# A minibinder for Facklamia holo-[acyl-carrier-protein] synthase

Our target is holo-[acyl-carrier-protein] synthase from Facklamia: MEIGIDIVEIDRIAKALDRHKAFPNKILSDQELRVFDKYPFQRQLIYLAGRFSAKEAYAKAIGKGIGRLRFTDLTILNDPMGRPKLVEGPIVEAVKISISHSHAYATAMVVIDCEQEIIDQAYLKFINQS

We start from this 73-residue minibinder: MSFFERLKKRPKGEEIMEILETFAGLLIKGKKLEDASEEEKLELFIRVAHNFGMEEVEKELKEELEKVKKENQ

Computed backbone of the complex, before any changes:
């Protein structure tokens, strides 16, 4: 079982977005962008910060950092209850995600409940296919 | 001239450095990017270049990182 956690200042996300308008395209997959594009700006900002933090937490849980994995390789969508679920990535099964925010910060925790050997094999298979 | 100064002189070099610094600033935790070691900055910049699809810049950053690692041994 592997665990990753991350925290990011929402203001830093806002500044990055202001400086580089393509920033959401470098963080969000196409499926996530479709959700993002429908939100008003403040909700877009929180969504982007939450997904950034969750993807960093996932990379930490894998134990390789993001490495050859791009942020856009991961897709996290909400289920009908509003809970974030990983639907695309090197390993999707056995992944649990929690995302929270305040007015100033977004934070995320990722648990990958499987053996490191399985994580490593799935990661290598995924990056070698791209 | 330093590696980063040479990078800035490339076509679109100022824009490249802005992206590298801005995104690396999101990745670094617990300190400011300016306080990171040269090796740590290069590692972060490699991650950014990879995520942004900057293949040639990524290759150059990796080469510089290897050079810096050998110099610090």
């Amino acid at each position: 079982m592997e665990i990753g956690i991350d925290i990011v200042e929402i203001d830093r996300i806002a500044k990055a977005l202001d400086r580089h308008k393509a920033f959401p395209n470098k963080i969000l997959s196409d499926q996530e962008l479709r959700v993002f594009d429908k939100y008003p700006f403040q909700r877009q900002l929180i969504y982007l910060a939450g997904r950034f933090s969750a993807k960093e937490a996932y990379a930490k849980a894998i134990g390789k950092g993001i490495g050859r994995l791009r942020f856009t390789d991961l897709t996290i969508l909400n289920d009908p209850m509003g809970r974030p679920k990983l639907v695309e990535g090197p390993i999707v099964e056995a992944v649990k995600i929690s995302i929270s925010h305040s007015h100033a910060y977004a934070t995320a925790m990722v648990v990958i409940d499987c053996e490191q050997e399985i994580i490593d094999q799935a990661y290598l298979k995924f990056i070698n296919q791209s | 001239m330093s590696f980063f100064e040479r990078l800035k002189k490339r076509p679109k070099g100022e824009e490249i450095m802005e992206i590298l610094e801005t995104f690396a600033g999101l990745l670094i935790k617990g300190k400011k990017l300016e306080d990171a070691s040269e090796e740590e900055k290069l590692e972060l910049f490699i991650r950014v270049a990879h995520n942004f699809g900057m293949e040639e810049v990524e290759k150059e950053l990796k080469e510089e990182l290897e050079k810096v690692k050998k110099e610090n041994q």

Let's look at the site. Target I13, A16, F23, I27, F52 and F71 form a hydrophobic surface, bordered by R12, R19, H20, K26 and E56. Nearby lie a strand carrying D6 and a loop running from G65 to R70. The binder approaches mainly with its second and third helices.

Every structure and every judgment of binding here comes from computation, with no experiment behind it. Each round mutates the parent sequence, meaning the best binder so far, and is compared with it. Both chains start with an F23 and an F52, so keep an eye on whose is whose.

## The hydrophobic surface and its rim

We begin with L26M and H50F, after which predicted binding deteriorates. The methionine keeps the leucine's contacts. F50 lies along target R68, L69 and R70, but gives up the histidine's hydrogen bonds in that loop. Meanwhile, binder F23 loses touch with target I27, F52 and F71, which may be the real cost.

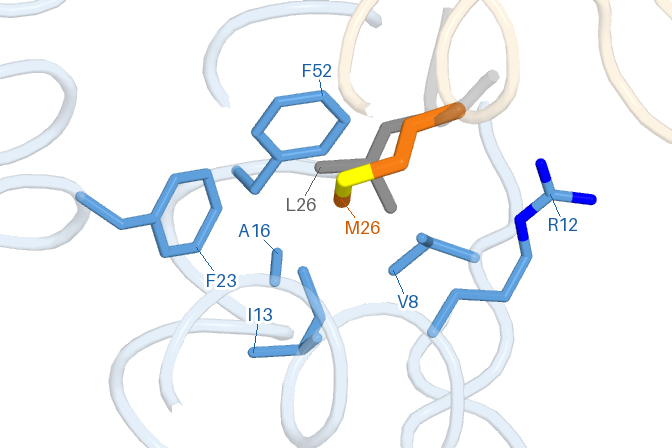
L26M beside target R12, I13, F23 and F52, with the old side chain gray, the new one orange and target residues blue. These views use one predicted model apiece and draw its polar contacts as dashes; the text counts only contacts that most of the models share.

Round two introduces F23W and L26M, producing a large predicted loss in binding. Both original side chains rest on the hydrophobic surface, sharing target F23 and F52. The variant cannot be placed reliably, so we have no new contacts to explain the loss.

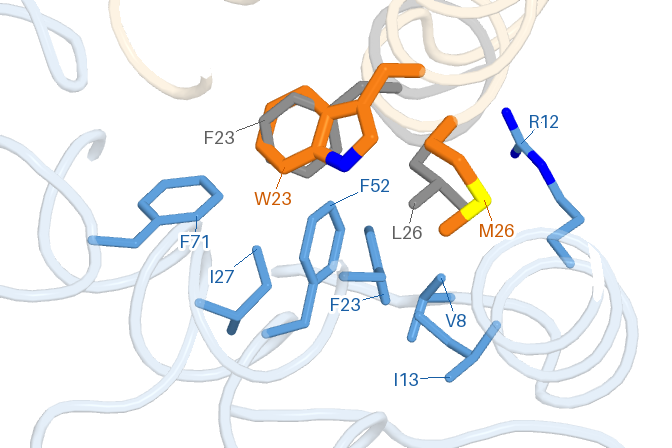
L26M and F23W with target R12, I13, F23, I27, F52 and F71.

Following L27I and F52L, the target is predicted to be bound far worse than by the parent sequence. Binder L27 touches target F52 and E56, and binder F52 leans on target K26. Both replacements are still hydrophobic, so shape may matter, but the modelled complex is too uncertain to show how.

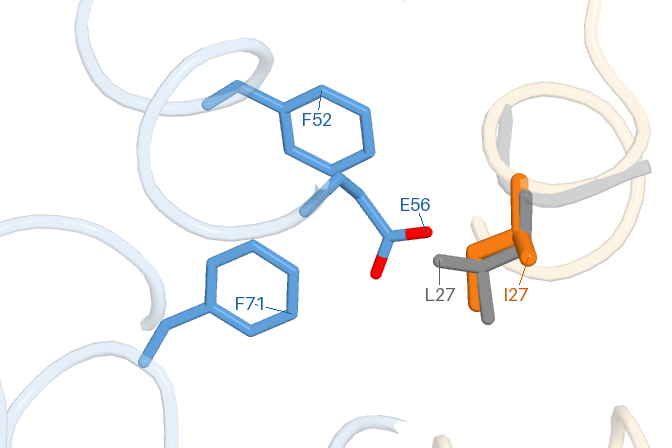
L27I, laid onto the earlier design's pose, near target F52, E56 and F71.

Next, R47K and N51V are expected to weaken binding severely. Binder R47 forms a salt bridge with target E56, while N51 hydrogen-bonds to the backbone of target K26 and F71. Lysine keeps the charge with less reach, and valine's side chain cannot make hydrogen bonds. No dependable binding mode emerges, and either mutation could be responsible.

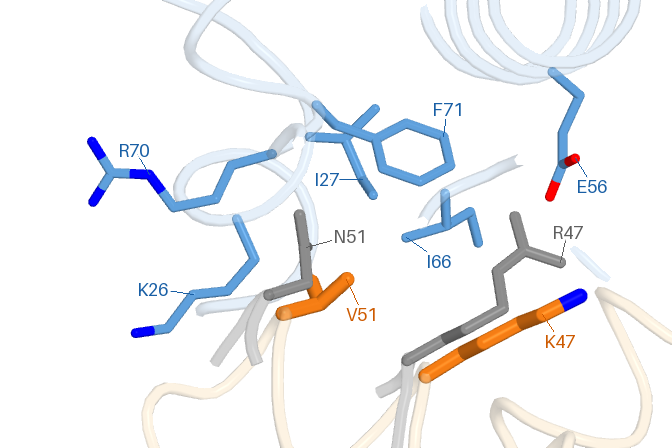
N51V and R47K with target K26, I27, E56, R70 and F71.

## Helix 2 and the target's G65–R70 loop

In round five, the computed verdict on L26M and L65W is improved binding. M26 keeps the leucine's partners and also reaches target A16. Binder L65 has no consistent partner, whereas the larger tryptophan meets target I66, plausibly covering exposed hydrophobic surface. We cannot divide the credit, and both mutations enter the parent sequence.

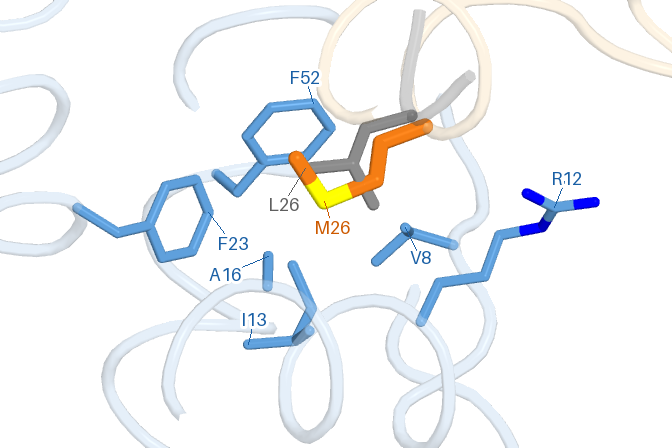
L26M among target V8, R12, I13, A16, F23 and F52.

The K29E and H50M substitutions are about neutral for predicted affinity. Reversing the charge at 29 gives up a salt bridge to target D6 and a hydrogen bond to the I7 backbone. The glutamate sits near the like-charged D6, but finds a new partner in target K60, which may compensate. M50 stays against target R68 and R70 without the histidine's hydrogen bonds. We keep the parent sequence.

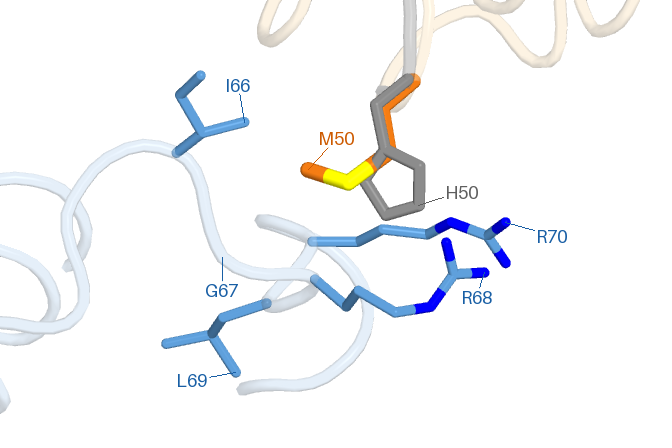
H50M beside the target loop from I66 to R70.

After I19V and F23Y, modelled binding deteriorates. Position 19 only grazes target H20 either way. The larger change is at 23, where tyrosine keeps target F23 and picks up H20, but leaves I27, F52 and F71. Perhaps its hydroxyl is unwelcome among those hydrophobic side chains. Binder E18 also loses its salt bridge to target R19.

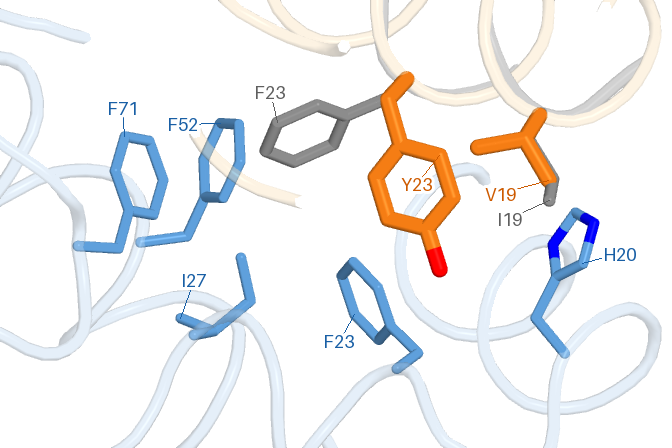
F23Y and I19V with target H20, F23, I27, F52 and F71.

Introduced into the parent sequence, I19M and L27A produce a large predicted loss in binding, with no trustworthy placement of the binder. I19 makes only marginal contact, while L27 rests against target F52. Cutting that leucine back to alanine could leave a gap, although we don't see the mutation alone.

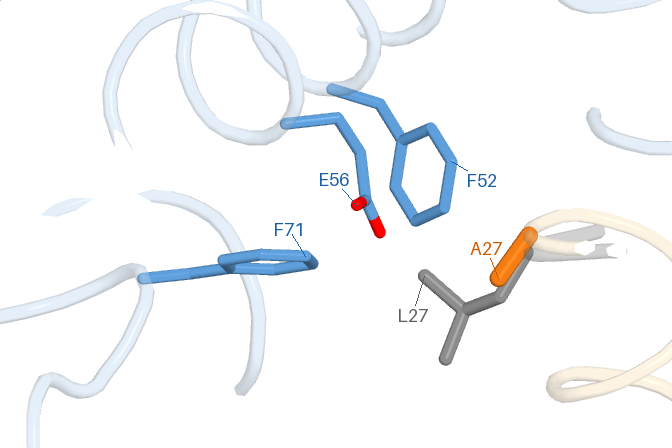
L27A near target F52, E56 and F71.

Following I46L and K62D, we expect the target to be bound worse than by the parent sequence. Leucine touches target I66 just as isoleucine does. K62D removes a positive charge near target R68, which sounds helpful, but the aspartate finds no lasting partner. Elsewhere, binder F23 again leaves target I27, F52 and F71, a shift the local contacts don't explain.

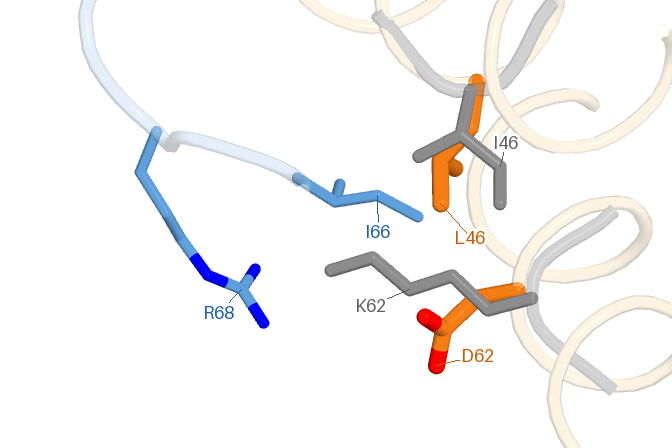
I46L and K62D with target I66 and R68.

## Around target A16 and F23

In round ten, T22Y and G25E are expected to weaken binding greatly. The tyrosine keeps contact with target A16 and adds a hydrogen bond to its backbone, and E25 preserves the glycine's backbone bond to target R12. Yet binder F23 loses target F52, M26 loses target R12, and E58 loses its salt bridge to target R68. The added bulk may be shifting the whole binder.

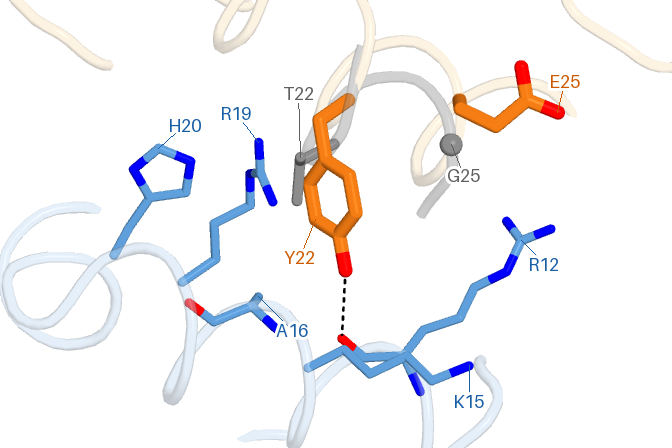
T22Y and G25E with target R12, K15, A16, R19 and H20.

For E18N and F23W, the predicted verdict is improved binding. N18 gives up the salt bridge to target R19 but keeps a hydrogen bond to H20. The broader ring of W23 holds target F23, I27, F52 and F71 and extends to K26, while binder I19 and T22 gain contacts nearby. Both mutations go forward.

Remember that W23 and M26 fared very poorly in round two. The only differences now are N18 and W65, so the tryptophan's fit appears to depend on its background.

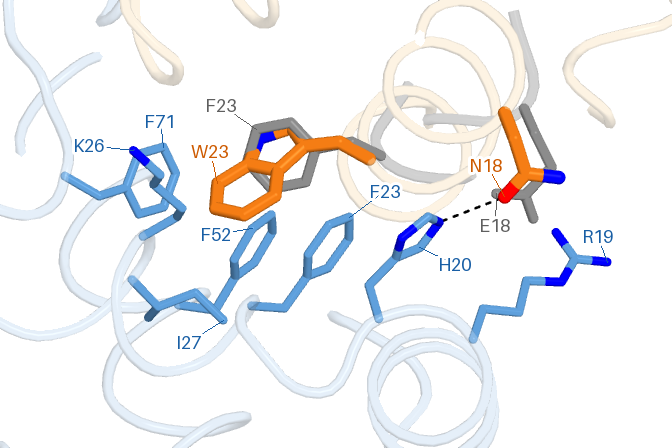
F23W and E18N with target R19, H20, F23, K26, I27, F52 and F71.

The M26A and R47K substitutions sharply reduce predicted affinity, leaving the binder's position unresolved. In the parent sequence, M26 spans target R12, I13, A16, F23 and F52, a space alanine is unlikely to fill. R47 both pairs with target E56 and touches I66, so this round disturbs separate parts of the interface at once.

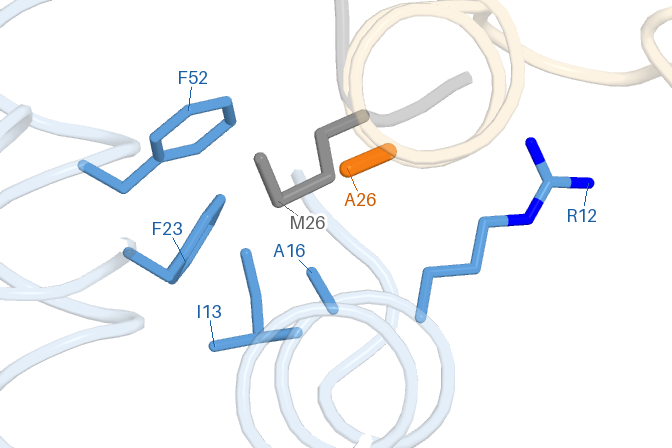
M26A with target R12, I13, A16, F23 and F52.

After L27F and F52W, predicted binding remains comparable. Binder F27 adds target E56 and F71 to its contact with F52. Binder W52 stays on target F23 and K26, spreads to H20 and A22, and makes a backbone hydrogen bond with K26. However, binder N51 loses its own bond to K26, and I19 trades target F23 for H20. The gains and losses may cancel, and neither mutation is kept.

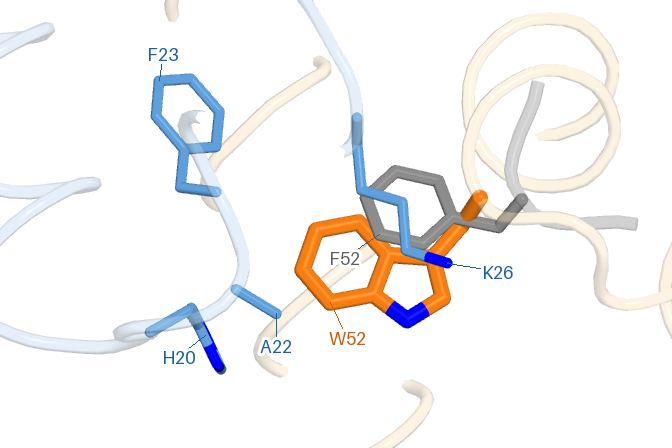
F52W beside target H20, A22, F23 and K26.

## Binder helices 2 and 3 across the site

Introduced into the parent sequence, T22I and H50F produce a predicted gain in binding. I22 replaces the threonine's hydrogen bond to target R19 with nonpolar contact, keeping A16 and F23 but releasing H20. F50 again trades hydrogen bonds for contact along target R68, L69 and R70, plausibly using the arginines' hydrocarbon stems.

H50F was part of a loss in round one, where binder F23 slipped. Here W23 holds its contacts, so either the background or I22 may make the difference. We carry both mutations forward.

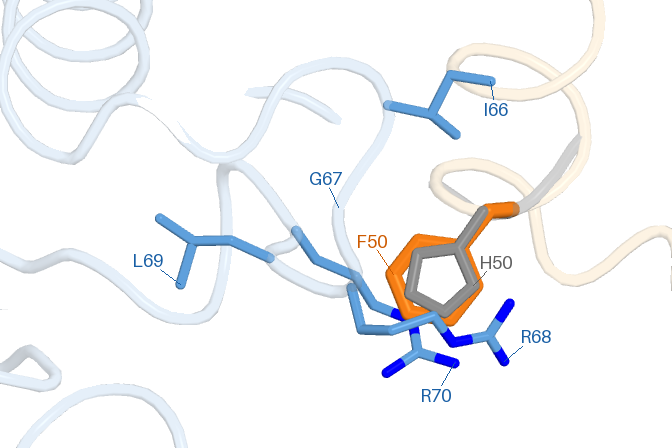
H50F against target I66, G67, R68, L69 and R70.

Following W23Y and F50E, the target is predicted to be bound far worse than by the parent sequence. As in round seven, tyrosine turns toward target H20, now with a hydrogen bond, and abandons I27, F52 and F71. E50 touches target G67 and R68, loses L69 and R70, and forms no salt bridge despite the nearby arginines. New hydrogen bonds elsewhere apparently cannot replace the lost hydrophobic contact.

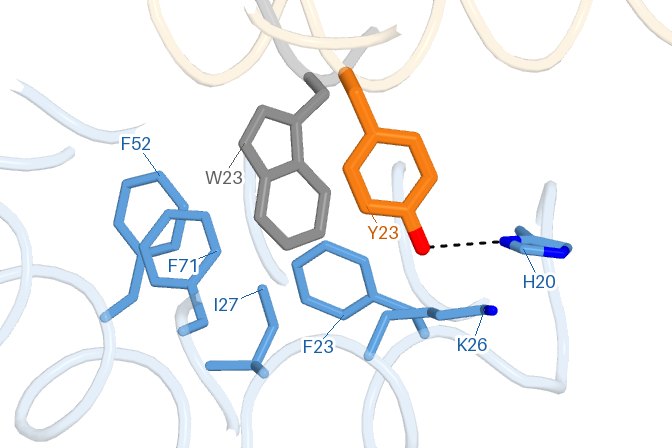
W23Y with target H20, F23, K26, I27, F52 and F71.

Now L27F and R47K are expected to weaken binding substantially. F27 makes the same contacts as in round thirteen. K47 preserves the salt bridge to target E56 but loses I66, and binder W23 loses target F52. R47K accompanies a large loss each time it appears, which suggests that arginine offers more than charge, though no round isolates it.

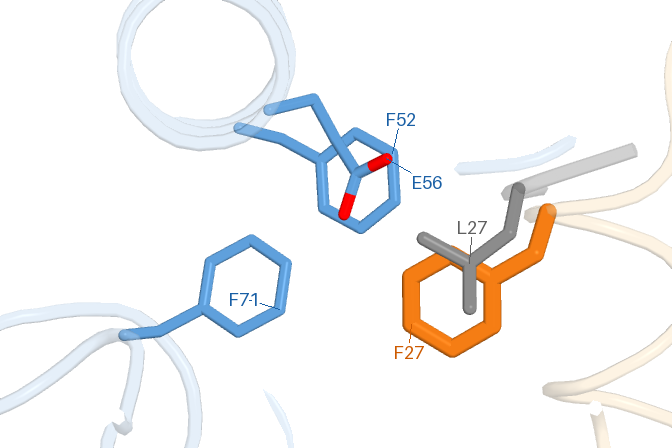
L27F with target F52, E56 and F71.

The computed verdict on W23E and F50I is greatly reduced binding, with no credible arrangement of the complex. Glutamate puts a charge where tryptophan covers hydrophobic target residues, and isoleucine lacks the flat ring that lies along the target loop. Burying that charge is a likely problem, but we have no contacts to confirm it.

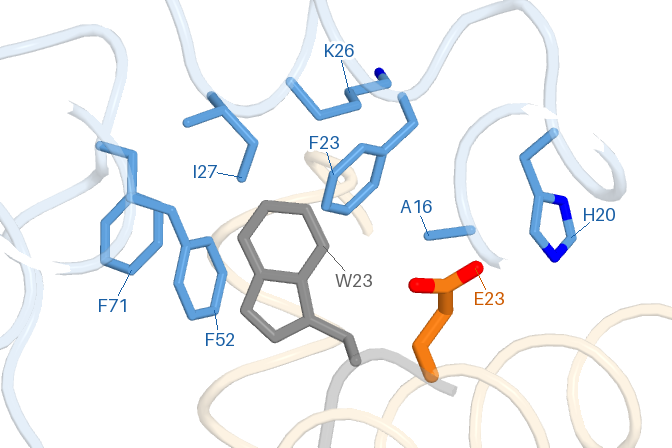
W23E near target H20, F23, K26, I27, F52 and F71.

## What the site asks of a binder

The best design comes from round fourteen and carries E18N, T22I, F23W, L26M, H50F and L65W. It is predicted to bind far better than the starting design, with a confidently modelled interface.

Here is its sequence: MSFFERLKKRPKGEEIMNILEIWAGMLIKGKKLEDASEEEKLELFIRVAFNFGMEEVEKELKEEWEKVKKENQ

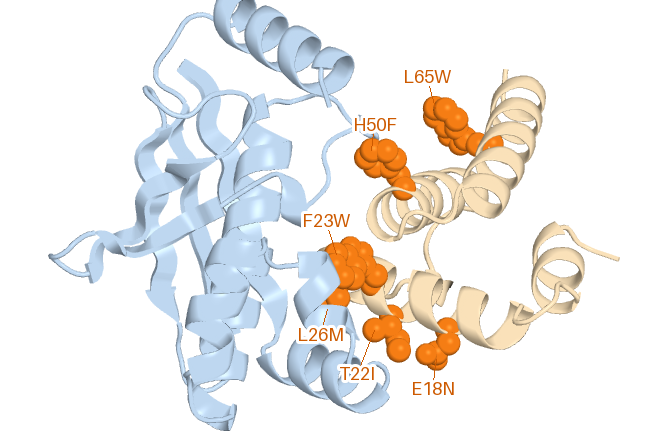
The final complex, with the target pale blue, the binder pale orange and side chains that differ from the start shown as orange spheres.

So what do the predictions favor? At the center, they favor a hydrophobic face on binder helix 2: an aromatic ring at 23 that reaches target I27, F52 and F71, a long nonpolar side chain at 26, and leucine at 27. Isoleucine at 22 extends that face over target A16, with N18 hydrogen-bonding to target H20 at its edge. On the other side of the site, they favor binder F50 along target R68 to R70 and W65 against target I66. These mutations arrive in pairs, and W23, M26 and F50 also appear in losing designs, so treat them as a combination.

Around that core, the predictions favor keeping arginine at 47 for target E56, asparagine at 51 for the backbone of target K26 and F71, and an aromatic residue at 52 against target F23 and K26. Binder K29 pairs with target D6, though that position seems more tolerant.

They disfavor designs with tyrosine or glutamate at 23, alanine at 26 or 27, lysine at 47, or added bulk at 22 and 25 together. Above all, avoid changes that draw the ring at binder position 23 away from the target's hydrophobic surface, even when they offer a new hydrogen bond.